Side-chain substitutions in a nanobody directed at a GNAT acetyltransferase

The starting design was a nanobody (VHH) of 115 residues, modelled against a protein of the GNAT acetyltransferase family from Alistipes. Every structure and every effect on binding described here was computed, and none was measured.

Target sequence: MVRQEALPAAEIYVIRDSGNGFAAFAGIGADRLEMLFVAPSARGKGLGRELVEHVAVHCGVRRVDVNEQNAQAAGFYARMGFRIVSRDALDPSGRPYPILHLER

Starting nanobody sequence: QVQLQESGGGLVQAGGSLRLSCAASGSISGLRPNTWYRQAPGKQREWVATMVTNVGASYASSVEGRFTLSRDNAKNTVYLQMNSLKPEDTAVYYCNLQQGNLSYWGQGTQVTVSS

The two are predicted to dock like this:
Amino acid sequence: MVRQEALPAAEIYVIRDSGNGFAAFAGIGADRLEMLFVAPSARGKGLGRELVEHVAVHCGVRRVDVNEQNAQAAGFYARMGFRIVSRDALDPSGRPYPILHLER
Amino acid sequence: QVQLQESGGGLVQAGGSLRLSCAASGSISGLRPNTWYRQAPGKQREWVATMVTNVGASYASSVEGRFTLSRDNAKNTVYLQMNSLKPEDTAVYYCNLQQGNLSYWGQGTQVTVSS
Repeated sequence: MVRQEALPAAEIYVIRDSGNGFAAFAGIGADRLEMLFVAPSARGKGLGRELVEHVAVHCGVRRVDVNEQNAQAAGFYARMGFRIVSRDALDPSGRPYPILHLER
Repeated sequence: QVQLQESGGGLVQAGGSLRLSCAASGSISGLRPNTWYRQAPGKQREWVATMVTNVGASYASSVEGRFTLSRDNAKNTVYLQMNSLKPEDTAVYYCNLQQGNLSYWGQGTQVTVSS
């Protein structure tokens, strides 16, 4: 179900819904998970877990960053075996939204 | 830095249509999910639809079949075509763009659907 589509300038892995849309996708760069999105209508079906396991096993992805204030996402990655390795008090644009750097 | 400008909101009768625009300016690169959210008074912000370049679009069940995302790459603008509008679509609609770990929000545009 997870597949890399032939997309320009992007490494994107997509889970399609039964129609023409998508249920979830992951974007990666090097060993970092850059983006994980599960459509709200498709949540609770293990799609996020499926994507993360796929890219970790097949693409060597082992790092992800998450806003500290996003407890749901932080909890999800912790359940996936990521642990906090460092923290920045400011986000990349200098705003006071701390970033947790996670590795597995 | 990316700046987002929503436009196209207004007052419309039930059954009518509106097209919202989200124009992006500034440095844009990499993965760029464009998401519309809406928030009615006294309610939590609700996901409406997301478009990702070269991936496609996904819609909330409450709007599927009535709302359509499209993109004009030359203008760096995403459009939300809203057809068959209902009073429950009344809300402030917000555009969001993700680029890496950064999230950008527009100011919102009011949509009011009268019965």

Residues are numbered sequentially along each chain, without an antibody numbering scheme. The nanobody sat across several strands of the target and their neighboring loops. In CDR2, T50, V52, V55 and S58 gathered around the target's loop residue F22, with T50 also reaching F37, V52 reaching F25, and V55 lying against I12 and V14. A backbone hydrogen bond joined V55 to target R16, and S58 formed a hydrogen bond to the backbone of F22. P33 of CDR1 and Q98 of CDR3 both met target M35. Framework W47 rested on target A39 and P40, and L102 of CDR3 on P92.

Each variant was made from the best design at that point, called the parent, and was compared with it.

1. V55E was strongly disfavored by the calculation. In the parent, this CDR2 valine lay among the target's I12, V14 and F22 while its backbone bonded to R16. With glutamate, the complex could not be modelled reliably. The likely difficulty was the cost of stripping water from a carboxylate in nonpolar surroundings, which the nearby arginine apparently did not repay.

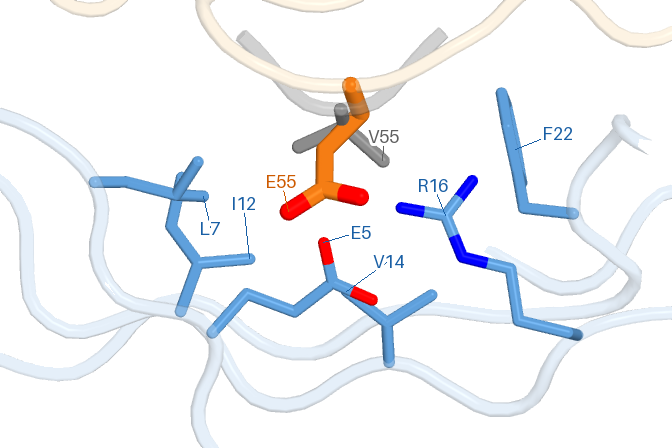
V55E overlaid on the parent's pose near target I12, V14, R16 and F22, with the old side chain in gray, the new one in orange and target residues in blue. Only one of the repeated predictions is pictured each time, with dashes for its possible hydrogen bonds; the text goes by what most predictions agree on, which may be fewer bonds.

2. The calculation disfavored G56S, at the next position of CDR2. The glycine had only grazed target F22, and the serine variant gave no dependable binding arrangement. So slight an original contact did not explain the result, and the parent was kept.

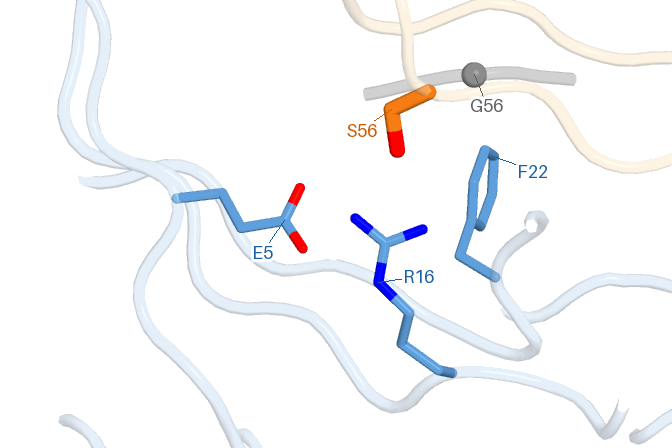
G56S shown with target E5, R16 and F22.

3. L31N+V55I left the calculated standing about the same. In CDR1, L31 had been in marginal contact with target I12, G27 and M35, and asparagine was similarly loose beside L7, P8, A10, F25 and M35. Isoleucine at 55 preserved the valine's contacts, including the backbone bond to R16, and extended to L7 and F25. The site thus appeared to accept a larger nonpolar group, although the pair brought no net advantage and was not retained.

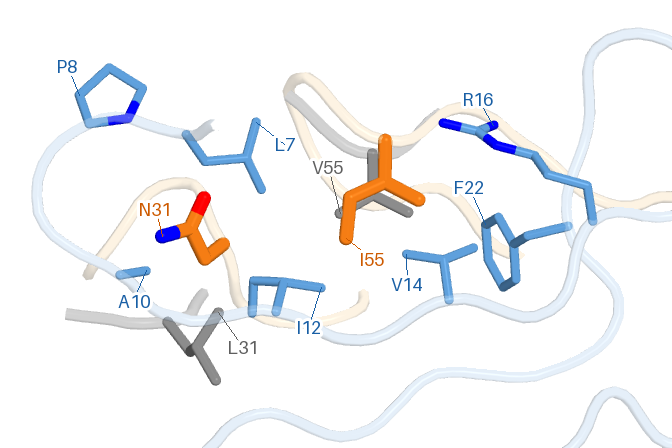
L31N+V55I with target L7, P8, A10, I12, V14, R16 and F22.

4. The calculation was indifferent to Q98M. The CDR3 glutamine had lain against target M35, whereas methionine found no persistent partner on the target. Since that contact disappeared without evident cost, it probably contributed little. Q98 stayed in the parent.

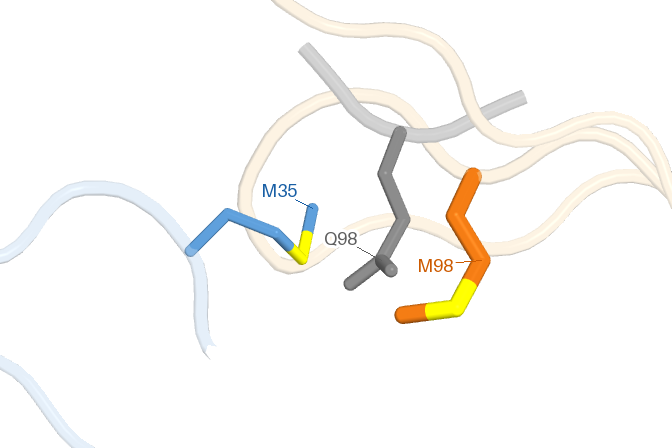
Q98M beside target M35.

5. S58V+N101K was heavily disfavored. S58 in CDR2 had both touched target F22 and hydrogen-bonded to its backbone, while N101 in CDR3 had only brushed D65 and N67. No trustworthy model of the new complex emerged. Valine lacks the hydroxyl of serine, so loss of the hydrogen bond was a plausible cause, but the lysine could also have been responsible, despite the acidic D65 nearby.

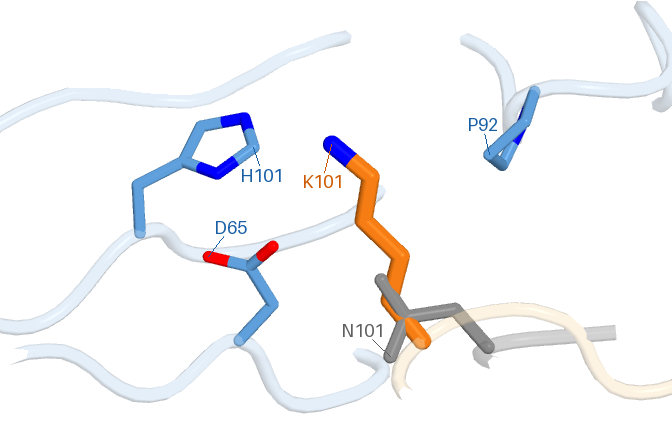
The N101K substitution with target D65, P92 and H101.

6. L31Y+A57V was neither favored nor disfavored. Tyrosine turned the loose CDR1 contact into closer packing against target I12, G27, E34 and M35, and added a hydrogen bond to the backbone of E11. Valine at 57 in CDR2 skimmed G21 and F22 much as alanine had. The richer contacts at position 31 did not translate into better predicted binding, and neither substitution was kept.

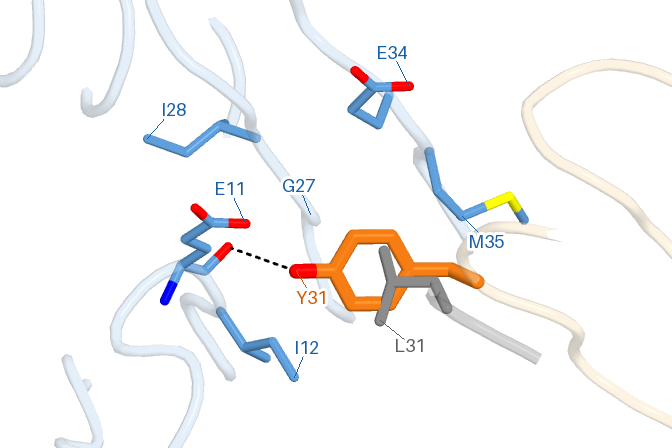
L31Y among target E11, I12, G27, E34 and M35.

7. The calculation went against P33I+L102R. The pair replaced two nonpolar contacts, that of CDR1 P33 with target M35 and that of CDR3 L102 with target P92, and the variant's placement on the target was uncertain. Exchanging proline can alter a loop's shape, and arginine brings a charge where leucine had met a hydrocarbon ring. The two possible effects could not be separated.

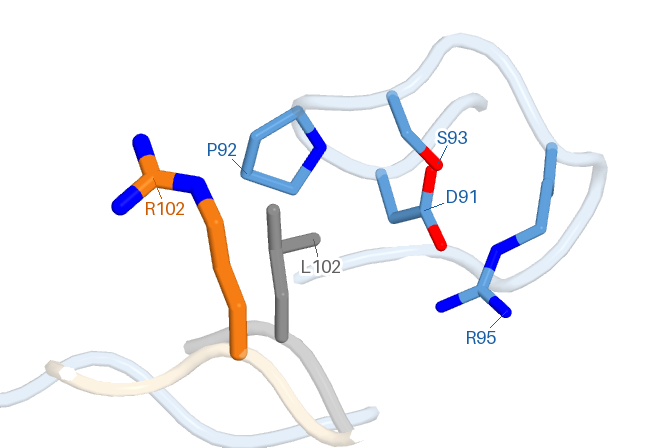
L102R overlaid on the parent's pose, with target D91, P92, S93 and R95.

8. A57L made no appreciable difference to the calculation. Alanine had been at the fringe of target G21 and F22. With leucine, the nanobody shifted its position and residue 57 formed a backbone-to-backbone hydrogen bond with F22. Such a bond does not involve the side chain, so it probably reflected the repositioning of the loop. The starting design remained the parent.

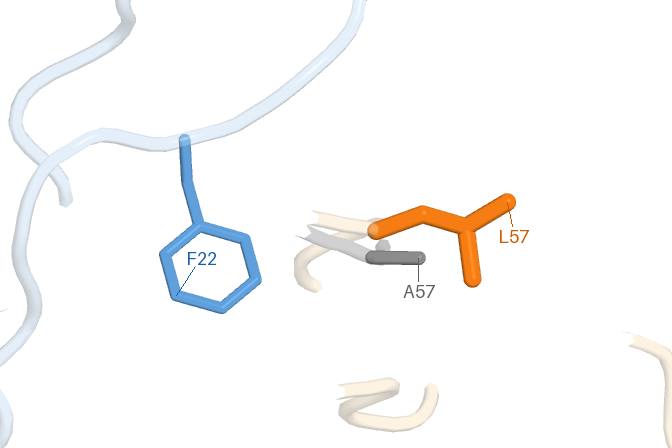
A57L next to target F22.

9. N101L was favored by the calculation and gave a new parent. Where asparagine had made only glancing contact with target D65 and N67, leucine settled against D65 and I99, both on strands. The neighboring L102 also gained contact with target S93. As this was a single substitution, the improvement could be assigned to it. Leucine probably covered this surface more effectively than the polar amide had, helping to seat CDR3.

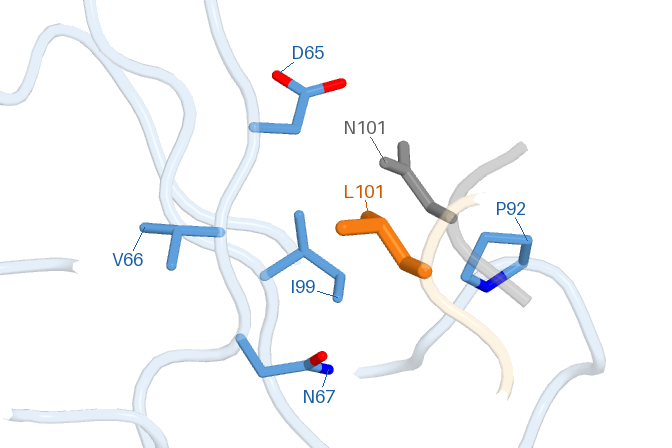
N101L with target D65, V66, N67, P92 and I99.

10. With L31M+L102V, the calculated result was essentially unchanged. In the new parent, L31 lay against target I12, F25 and M35, and methionine reproduced those contacts. The shorter valine at 102 gave up the leucine's close contact with S93 and only approached D91 and S93. Both conservative exchanges appeared tolerable, but the parent kept its leucines.

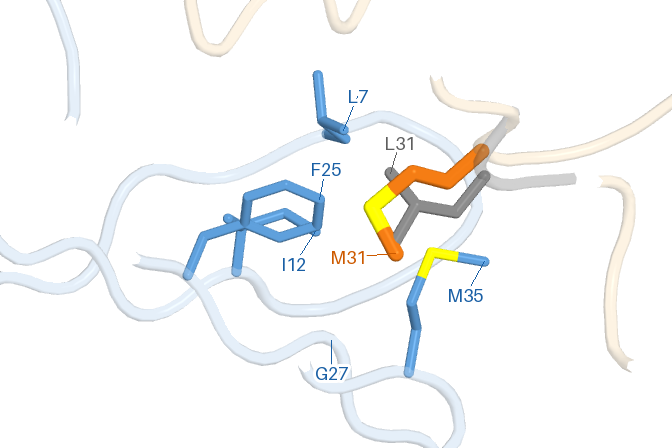
L31M with target L7, I12, F25, G27 and M35.

11. The calculation favored P33L+G100I, and both substitutions were carried forward. Proline at 33 had reached only target M35, whereas leucine also engaged the rings of F25 and F37. In CDR3, isoleucine lay against E34 and M35, where glycine had scarcely made contact. L102 regained P92, while T50 lost its contact with F22 and A57 lost a backbone hydrogen bond that it had made to F22 in this parent. Fuller nonpolar coverage of the strands around M35 probably outweighed those losses, though the share due to each substitution was unknown.

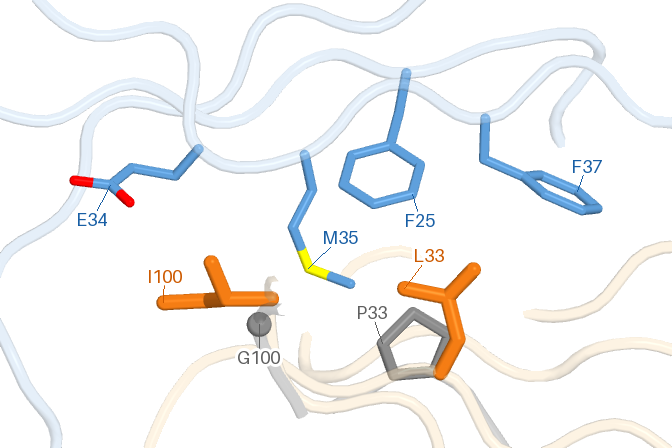
P33L+G100I with target F25, E34, M35 and F37.

12. R32G+L33W, two adjacent substitutions in CDR1, was also favored and became the parent. R32 had had no lasting contact with the target, and the glycine just touched M35. Tryptophan kept the contacts with F25, M35 and F37 and added L36. The nanobody shifted, so that L31 exchanged target F25 for A10 and E34, T50 recovered F22, V52 left F22, and L102 left D91. A broad indole ring is well suited to a surface of phenylalanine and methionine, which may account for the gain. Glycine could equally have helped by removing a charge or freeing the loop, and neither change was tested alone.

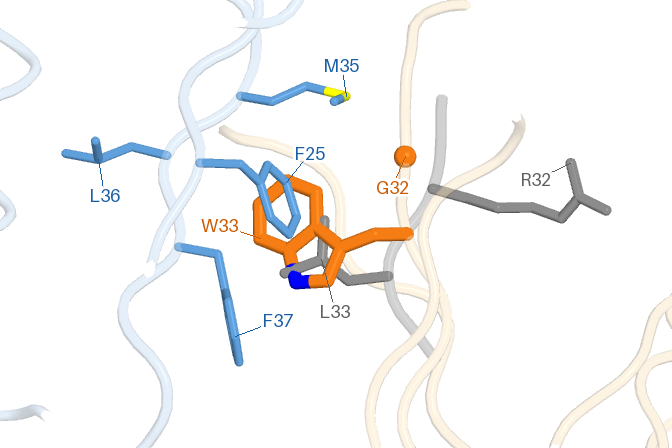
R32G+L33W with target F25, M35, L36 and F37.

13. A57L, now made in this later parent, was strongly disfavored by the calculation. As in variant 8, light contact with target G21 and F22 gave way to a backbone hydrogen bond with F22, and this time V52 also regained F22. Elsewhere, however, nanobody L31 lost target E34, W33 lost target L36, and I100 lost target L33. The adjustment at CDR2 may have drawn the other loops away from the strand on which they now rested. A substitution that had been neutral in one background was costly in another, and A57 was kept.

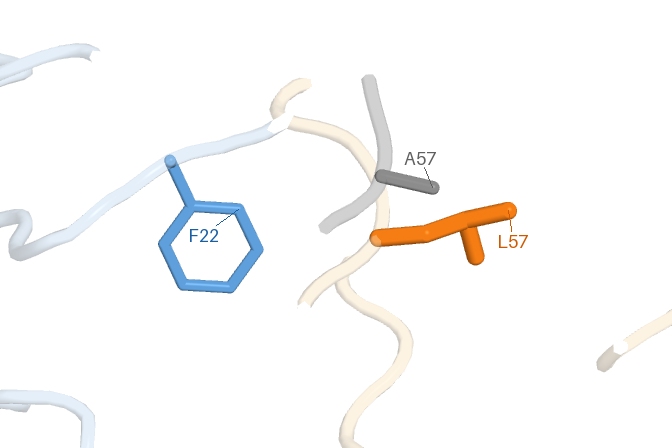
A57L in the later parent, beside target F22.

14. V52I was disfavored. This CDR2 valine lay against target F25 and M35, and isoleucine kept both while adding I12. The contacts alone did not explain the decline. One possibility was that the extra carbon crowded a region shared with W33, which touched the same phenylalanine and methionine. The parent retained valine.

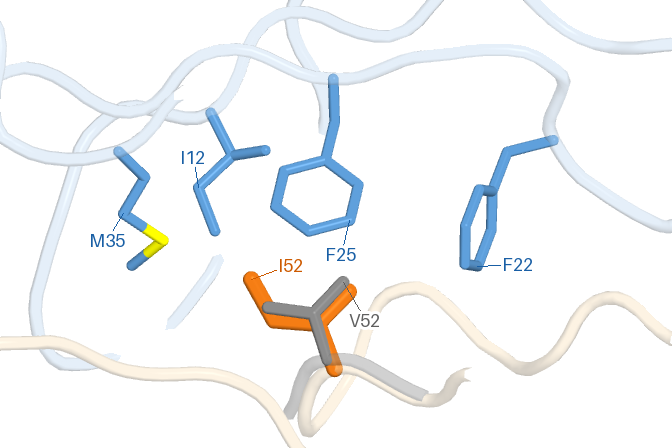
V52I with target I12, F22, F25 and M35.

15. G56R+L101P came out level with the parent. Where glycine had grazed target F22, arginine formed a salt bridge with E5, hydrogen-bonded to the backbone of N20 and lay along G21 and F22, but it also came near the like charge of R16. Proline at 101 preserved the leucine's contacts with D65, V66, P92 and I99. T50 gained F25, and I100 gained M35 and a backbone bond to E34, whereas N54 lost L7 and V55 lost I12 and V14. Gains and losses may have cancelled, and the pair was not adopted.

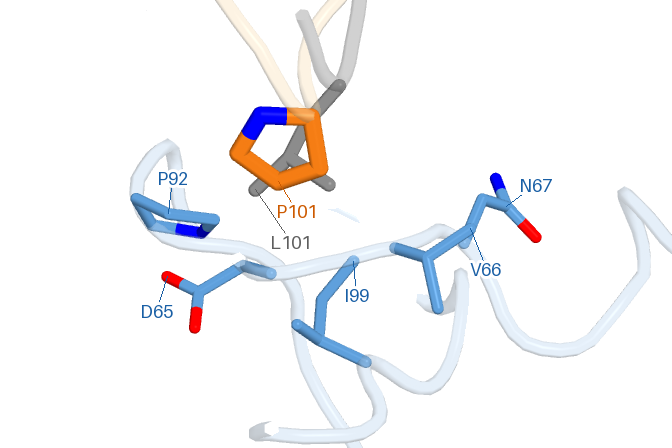
L101P with target D65, V66, N67, P92 and I99.

16. The calculation showed no clear preference between G56D+L101S and the parent, which was retained. Aspartate at 56 formed a salt bridge with target R16 and lay against F22, while V55 lost its backbone bond to R16 and N54 lost L7. Serine at 101 held D65 and V66 but no longer reached P92 or I99, and I100 gained M35, L36 and V64. These new contacts may have compensated for the smaller side chain. Position 56 had now accepted either charge in paired substitutions, so the result of variant 2 did not imply a general need for glycine.

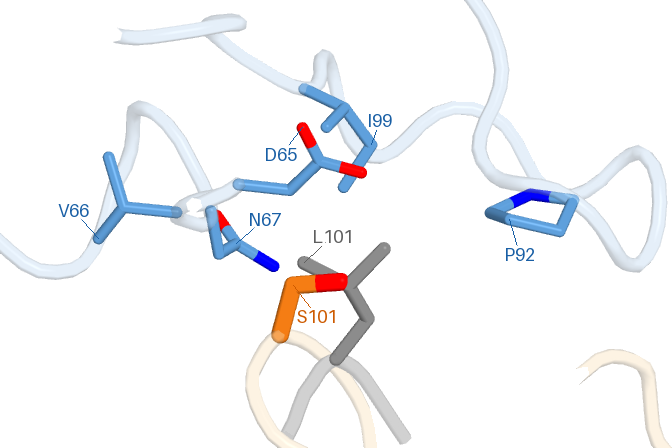
L101S with target D65, V66, N67, P92 and I99.

The best design overall was variant 12, which differed from the start by R32G+P33W+G100I+N101L. The calculation favored it over the starting design by a wide margin, and its interface was predicted with confidence.

Final nanobody sequence: QVQLQESGGGLVQAGGSLRLSCAASGSISGLGWNTWYRQAPGKQREWVATMVTNVGASYASSVEGRFTLSRDNAKNTVYLQMNSLKPEDTAVYYCNLQQILLSYWGQGTQVTVSS

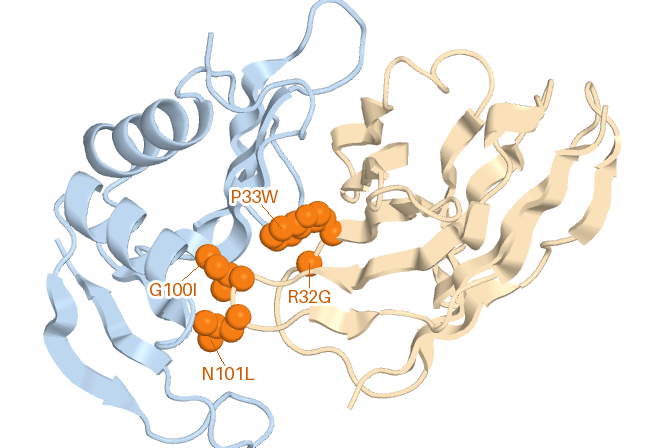
The final complex, with the target in pale blue, the nanobody in pale orange and the side chains that differ from the start as orange spheres.

For this target, the predictions favored broad nonpolar coverage of the strand surface. Position 33 was best served by a large hydrophobic side chain over target F25, M35, L36 and F37, finally tryptophan beside G32. In CDR3, the favored arrangement placed an aliphatic residue at 100 against target L33 and E34, and leucine at 101 against D65, V66, P92 and I99. Only the latter was shown to help on its own, and proline or serine could stand in for it when position 56 also changed.

In CDR2, the predictions supported valine at 52, a branched nonpolar residue at 55 against I12, V14 and F22, and alanine at 57. The best design also kept T50 and the hydrogen-bonding S58 at target F22, together with W47 on A39 and P40. Positions 31 and 98 appeared permissive. The changes to avoid were glutamate at 55, serine at 56 in the starting background, the pairs S58V+N101K and P33I+L102R, and, once the strand contacts were established, isoleucine at 52 or leucine at 57. Variants with added salt bridges at position 56 lost contacts nearby and showed no gain in predicted binding.